User: I have a nanobody designed against a DUF2442 domain-containing protein from Phaeodactylibacter sp. How does it sit?

Target: MGIPLFLKIASIESIEGYTVRLKFNNGEVRAVDFQQFFSRERKYERTLLEDFEKFSQMEVVNGTLTWLCLGITIKDDQGREGFYAFNIDPRKLYDFGAPGEEVG

Starting nanobody: EVQLVESGGGLVQPGGSLRLSCTTSTSLSSLALVGWYRQAPGKQRELVASITSSGSTYYADSMKGRFTISRDNARNTVFLEMNNLTTEDTAVYYCNALGRRDRGYFLRYWGQGTQVTVSS

In silico complex, binder last:
Amino acid sequence: MGIPLFLKIASIESIEGYTVRLKFNNGEVRAVDFQQFFSRERKYERTLLEDFEKFSQMEVVNGTLTWLCLGITIKDDQGREGFYAFNIDPRKLYDFGAPGEEVG
Amino acid sequence: EVQLVESGGGLVQPGGSLRLSCTTSTSLSSLALVGWYRQAPGKQRELVASITSSGSTYYADSMKGRFTISRDNARNTVFLEMNNLTTEDTAVYYCNALGRRDRGYFLRYWGQGTQVTVSS
């Protein structure tokens, strides 16, 4: 248990099919197999499992793994169109992932 | 407040090409995502292509190989090059951008649209 309270993803190290190596702000790299992490019962996760191009368009936004192509559109209290992008808590990715080496 | 201005639409014969431009009123580097949607009469608006601030691109399956999205940060402009056009590409094309507000939350901005008509 050495995970900081504000665990963040620093960078995406590699995307090899559905296995992604992520570097965290504690310096560790974790390999996450998204074929095991995602559930086909959840709409966005199924969409990403069925469309590798969308899956590979992942970005690190404010320390979270984010898919800007997926999300929920809402109107805010000023009538502006907001967008909540599908994103994953970095702690869930860290806890699920296996220790990995940097790709290199 | 981000303004998006499209240009480059028009009438073109089947098999032809067009290049759409979207100029942003703020720095492209401040926008998480800029892309193109289209809406044909009687159809729902659909994503065509998008490009992130890091330069990653995405294309809808039906556009792969025919359309190319690119960006010019110095001119705050995103381009959509459309080749081998068919009548099924006839639509209003809208520039779209996501401006970051918070973790996972963005404001979405739309241009007014530019008409592309593919007709012999």

Model: All structures and binding changes here are computed, not measured. Numbering runs sequentially along each chain, not by an antibody scheme, and residues are the nanobody's unless marked as the target's.

CDR3 lies along a target strand, with Gly104, Phe106 and Arg108 making backbone hydrogen bonds to target Ala85, Phe83 and Glu81. CDR1 rests on target Leu68, while Thr52 and Ser54 in CDR2 hydrogen-bond to target Glu59.

User: What does Ser54Asn + Arg108Tyr do?

Model: Ser54 bonds to target Glu59, and Arg108 forms a salt bridge with target Glu81. The variant ranks far lower than the start. No reliable pose emerges, so neither change can be singled out.

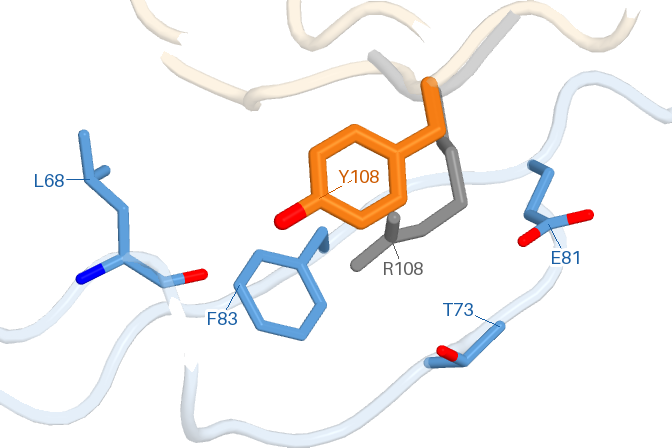
Arg108Tyr, overlaid on the earlier pose near target Leu68, Thr73, Glu81 and Phe83, with the old side chain gray, the new orange and the target blue. In every panel, a dashed line is a polar contact in that particular model; the text follows the consensus of the predictions, so the two can differ.

User: And Tyr58Gln + Phe106Ile?

Model: Tyr58 lies against target Lys54 and Gln57, and Phe106 against target Val61, Leu68 and Ala85. The pair is predicted to bind much worse. Its placement is uncertain, but losing both rings plausibly removes important packing.

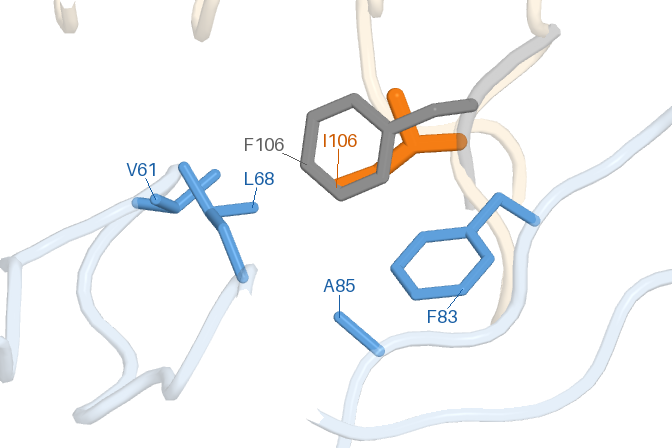
Phe106Ile with target Val61, Leu68, Phe83 and Ala85.

User: What about Ser56Arg + Thr57Ser?

Model: Both old residues graze target Gln57, and Ser56 also brushes target Glu59. The calculation favors this variant, which becomes the running best. Arg56 packs on target Gln57, hydrogen-bonds to the backbone of target Ser56 and forms a salt bridge with target Glu59. Ser57 still makes little contact, so arginine's reach and charge are the likelier cause, though the changes are not separated.

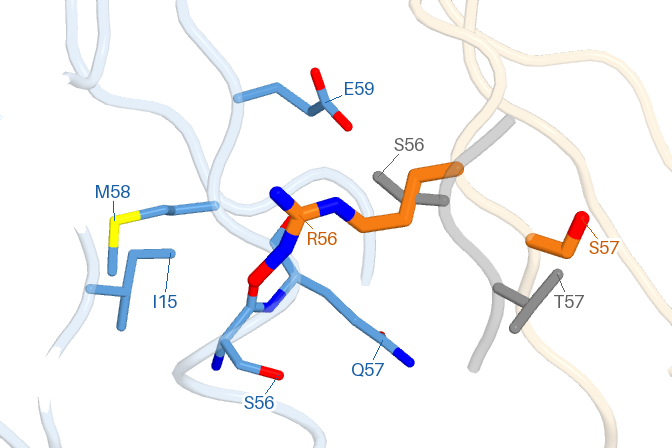
Ser56Arg + Thr57Ser with target Ser56, Gln57, Met58 and Glu59.

User: How does Tyr58Phe + Leu98Gly fare?

Model: Tyr58 rests on target Gln57, and Leu98 on target Phe83. The combination is predicted to be very damaging. There is no dependable pose, and the missing hydroxyl, the lost leucine packing or a looser CDR3 could each be responsible.

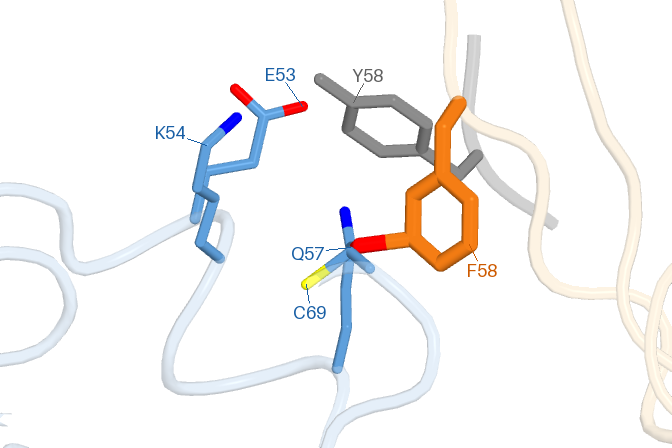
Tyr58Phe with target Glu53, Lys54, Gln57 and Cys69.

User: And Arg56Ser + Tyr105Ile?

Model: Arg56 pairs with target Glu59, while Tyr105 spreads over target Ile74, Gly82, Phe83 and Tyr84. This ranks far below the running best. Ser56 only skims target Gln57, and Ile105 retains just target Tyr84, so both loops lose contact, and either loss may contribute.

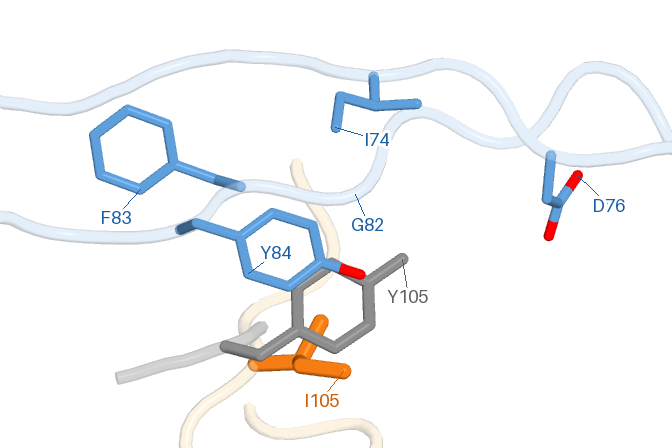
Tyr105Ile with target Ile74, Asp76, Gly82, Phe83 and Tyr84.

User: What happens with Leu33Trp + Arg108His?

Model: Leu33 touches target Leu68, and Arg108 engages target Glu81. The variant is predicted to bind worse. Trp33 keeps the same partner, and His108 keeps the backbone bond and packing but loses the salt bridge. That loss or the new bulk could explain it.

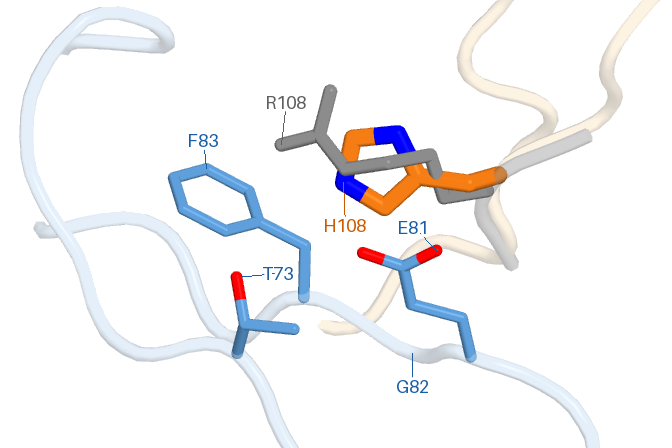
Arg108His with target Thr73, Glu81, Gly82 and Phe83.

User: What about Arg108Phe alone?

Model: It replaces the same partner of target Glu81 and is strongly disfavored by the calculation. No trustworthy pose results. Since the tyrosine and histidine variants also rank lower, a ring probably fits poorly here.

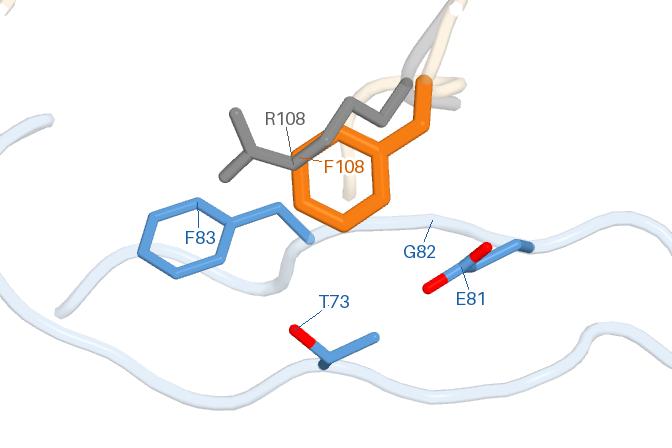
Arg108Phe with target Thr73, Glu81, Gly82 and Phe83.

User: And Arg56Ser + Tyr58Asp + Phe106Met?

Model: The old residues contact target Glu59, Gln57 and the hydrophobic patch around Leu68, respectively. Predicted binding is much worse. Ser56 hardly reaches the target, Asp58 makes no lasting contact, and Met106 keeps its backbone bond but packs only on target Leu68. Lys64 loses a salt bridge to target Glu53, while Arg103 gains one to target Asp89. The combined losses presumably outweigh that gain.

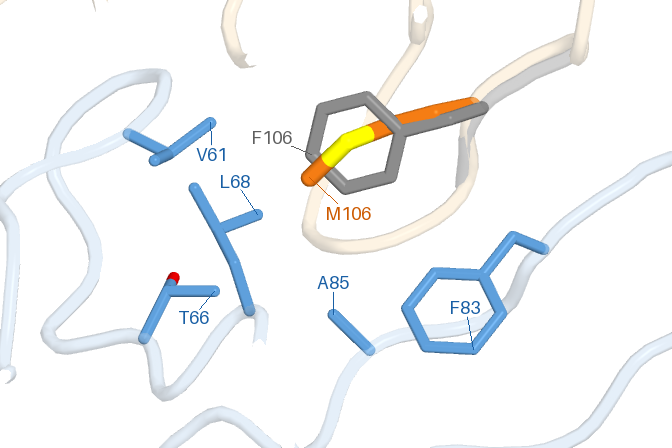
Phe106Met with target Val61, Thr66, Leu68, Phe83 and Ala85.

User: What does Tyr105Gly do?

Model: It removes the ring covering target Ile74, Gly82, Phe83 and Tyr84. The change is predicted to be tolerated, ranking about level, and the running best stays. Gly105 scarcely touches the target, and contacts including the Arg108 salt bridge disappear, but Ser50 and Thr52 now engage target Gln57. That rearrangement may compensate.

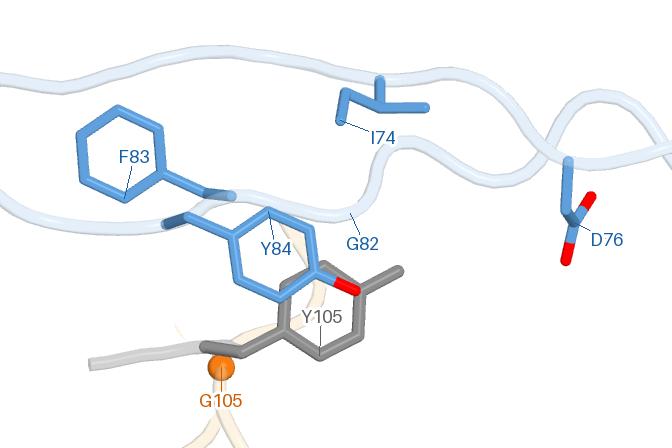
Tyr105Gly with target Ile74, Asp76, Gly82, Phe83 and Tyr84.

User: How about Tyr59Gly + Arg100Pro + Arg108Val?

Model: Tyr59 has no steady contact, Arg100 grazes target Val61, and Arg108 pairs with target Glu81. Together the changes are predicted to be advantageous, and all carry forward. Val108 keeps the backbone bond and packs on target Glu81, Gly82 and Phe83. The Gly59 backbone bonds to target Glu53, Pro100 stays clear, and Ser50 and Leu98 gain contacts. Valine's compact shape and preference for strands may help. Credit cannot be divided, but the salt bridge appears dispensable.

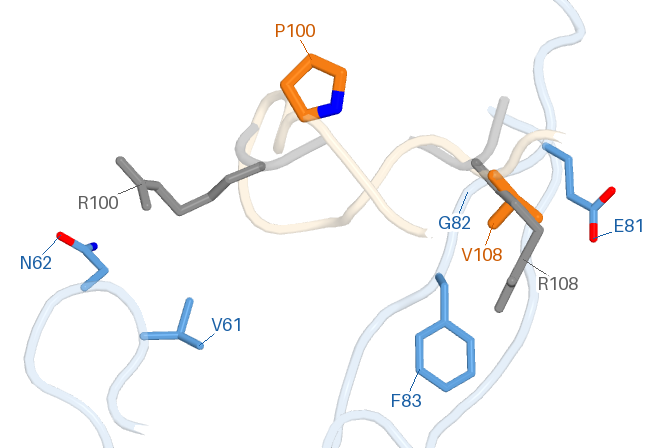
Arg108Val + Arg100Pro with target Val61, Asn62, Glu81, Gly82 and Phe83.

User: And Asp102Ser?

Model: Asp102 forms a salt bridge with target Arg80 but sits near the negative target Asp76. The ranking is essentially unchanged, so the aspartate stays. Ser102 makes no steady contact, and perhaps the lost attraction and repulsion cancel.

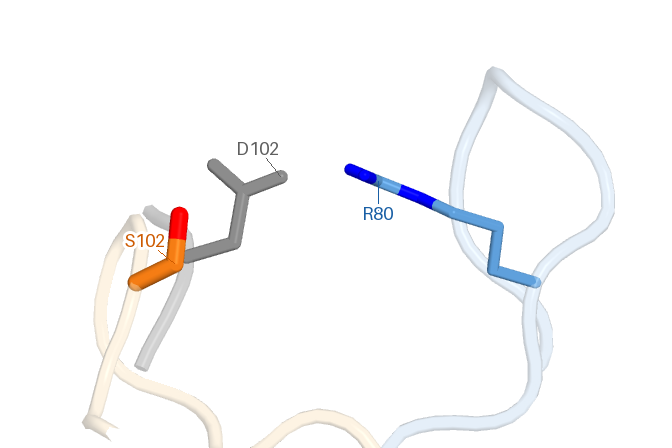
Asp102Ser with target Arg80.

User: What about Ser50Leu + Tyr58Met + Phe106Ile?

Model: Ser50 bonds to target Gln57, Tyr58 leans on target Glu53 and Lys54, and Phe106 covers the target Leu68 patch. The calculation heavily disfavors the set. The pose is unresolved, though replacing both rings again suggests that at least one matters.

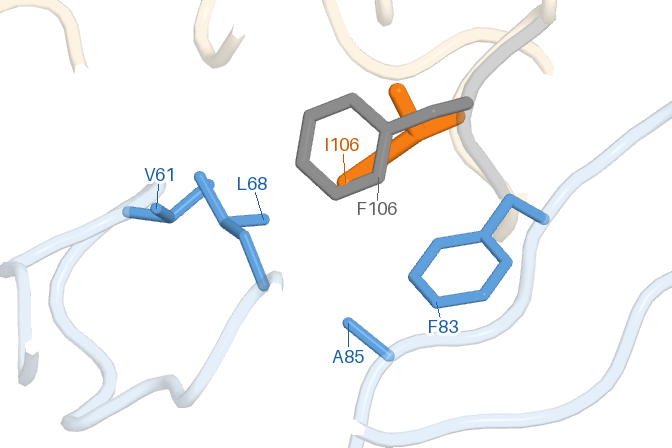
Phe106Ile with target Val61, Leu68, Phe83 and Ala85.

User: And Tyr105Asn?

Model: Tyr105 now packs on target Ile74, Asp76, Gly82 and Tyr84, also hydrogen-bonding to that aspartate. The variant ranks far lower. Asn105 touches only target Tyr84, the pose shifts, and Arg101 approaches the likewise positive target Arg80. Glycine was tolerated in an earlier background, so lost packing seems an incomplete explanation, and asparagine itself may fit badly.

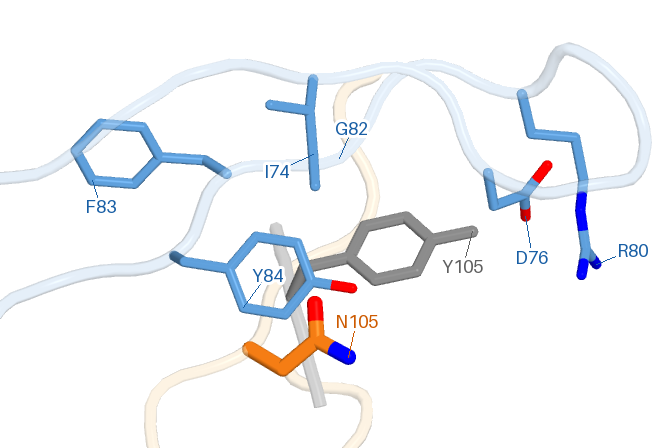
Tyr105Asn with target Ile74, Asp76, Arg80, Gly82, Phe83 and Tyr84.

User: How does Tyr58His + Gly104Tyr do?

Model: Tyr58 contacts target Glu53 and Lys54, and Gly104 brushes target Tyr84. The pair is predicted to bind worse. His58 keeps only the lysine contact, while Tyr104 packs on target Tyr84. The smaller ring or the loss of glycine's flexibility may outweigh that packing.

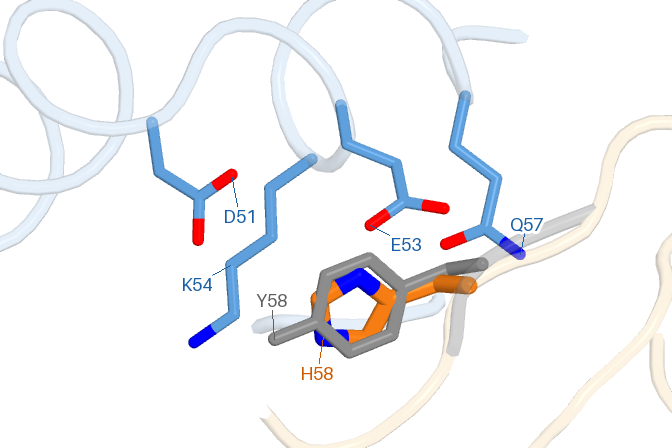
Tyr58His with target Asp51, Glu53, Lys54 and Gln57.

User: What about Gly99Ala?

Model: Gly99 has no steady target contact. The variant ranks higher and becomes the running best. Ala99 also stays clear, but Arg103 gains packing on target Thr64 and Asp89, and Arg56 regains its bond to the target Ser56 backbone, while Ser50 and Tyr58 lose contacts. The effect seems indirect, perhaps through a steadier CDR3.

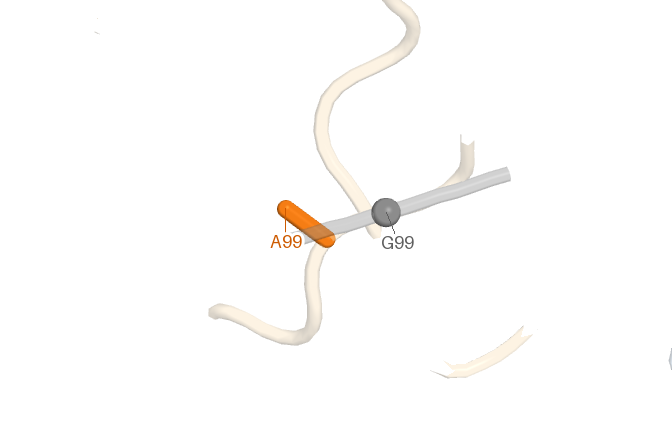
Gly99Ala, with no target residue close enough to draw.

User: And Ser57Thr + Asp102Ser?

Model: Neither old residue now holds a steady contact. The calculation is roughly neutral, leaving the running best in place. The replacements also stay off the target, which probably explains it, although Phe106 gains packing on target Phe83.

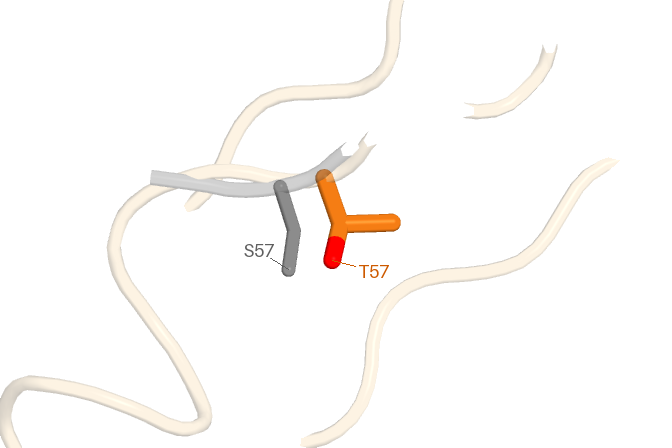
Ser57Thr, with no target residue near enough to show.

User: Which design is best overall?

Model: The one carrying Ser56Arg + Thr57Ser + Tyr59Gly + Gly99Ala + Arg100Pro + Arg108Val. It ranks far above the start, with a confidently predicted interface.

Final nanobody: EVQLVESGGGLVQPGGSLRLSCTTSTSLSSLALVGWYRQAPGKQRELVASITSSGRSYGADSMKGRFTISRDNARNTVFLEMNNLTTEDTAVYYCNALAPRDRGYFLVYWGQGTQVTVSS

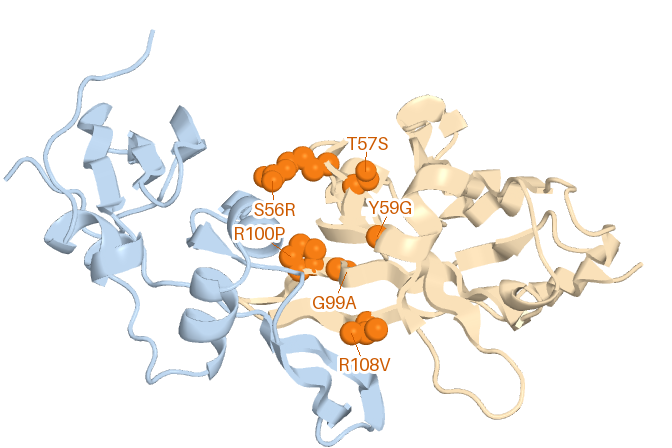
The final complex, with the target pale blue, the nanobody pale orange and side chains differing from the start as orange spheres.

User: What does this target want from a binder?

Model: The predictions favor CDR3 backbone pairing through positions 104, 106 and 108, supported by hydrophobic side chains: Phe106 on target Val61, Thr66, Leu68 and Ala85, with Leu98 and a compact Val108 on target Phe83. Tyr105 adds broad packing, although glycine is tolerated in one background. Alanine is preferred to glycine at 99, away from the target.

Polar contacts surround this core. Thr52, Ser54, Arg56 and Tyr58 converge on target Glu59, Arg103 pairs with target Asp89, Lys64 pairs with target Glu53, and Trp110 bonds to target Glu81. Positions 57 and 102 appear permissive for the changes tried.

The predictions argue against rings at 108 and asparagine at 105. Every variant replacing Arg56, Tyr58 or Phe106 also ranks lower, though always alongside other changes, so their individual importance remains an inference.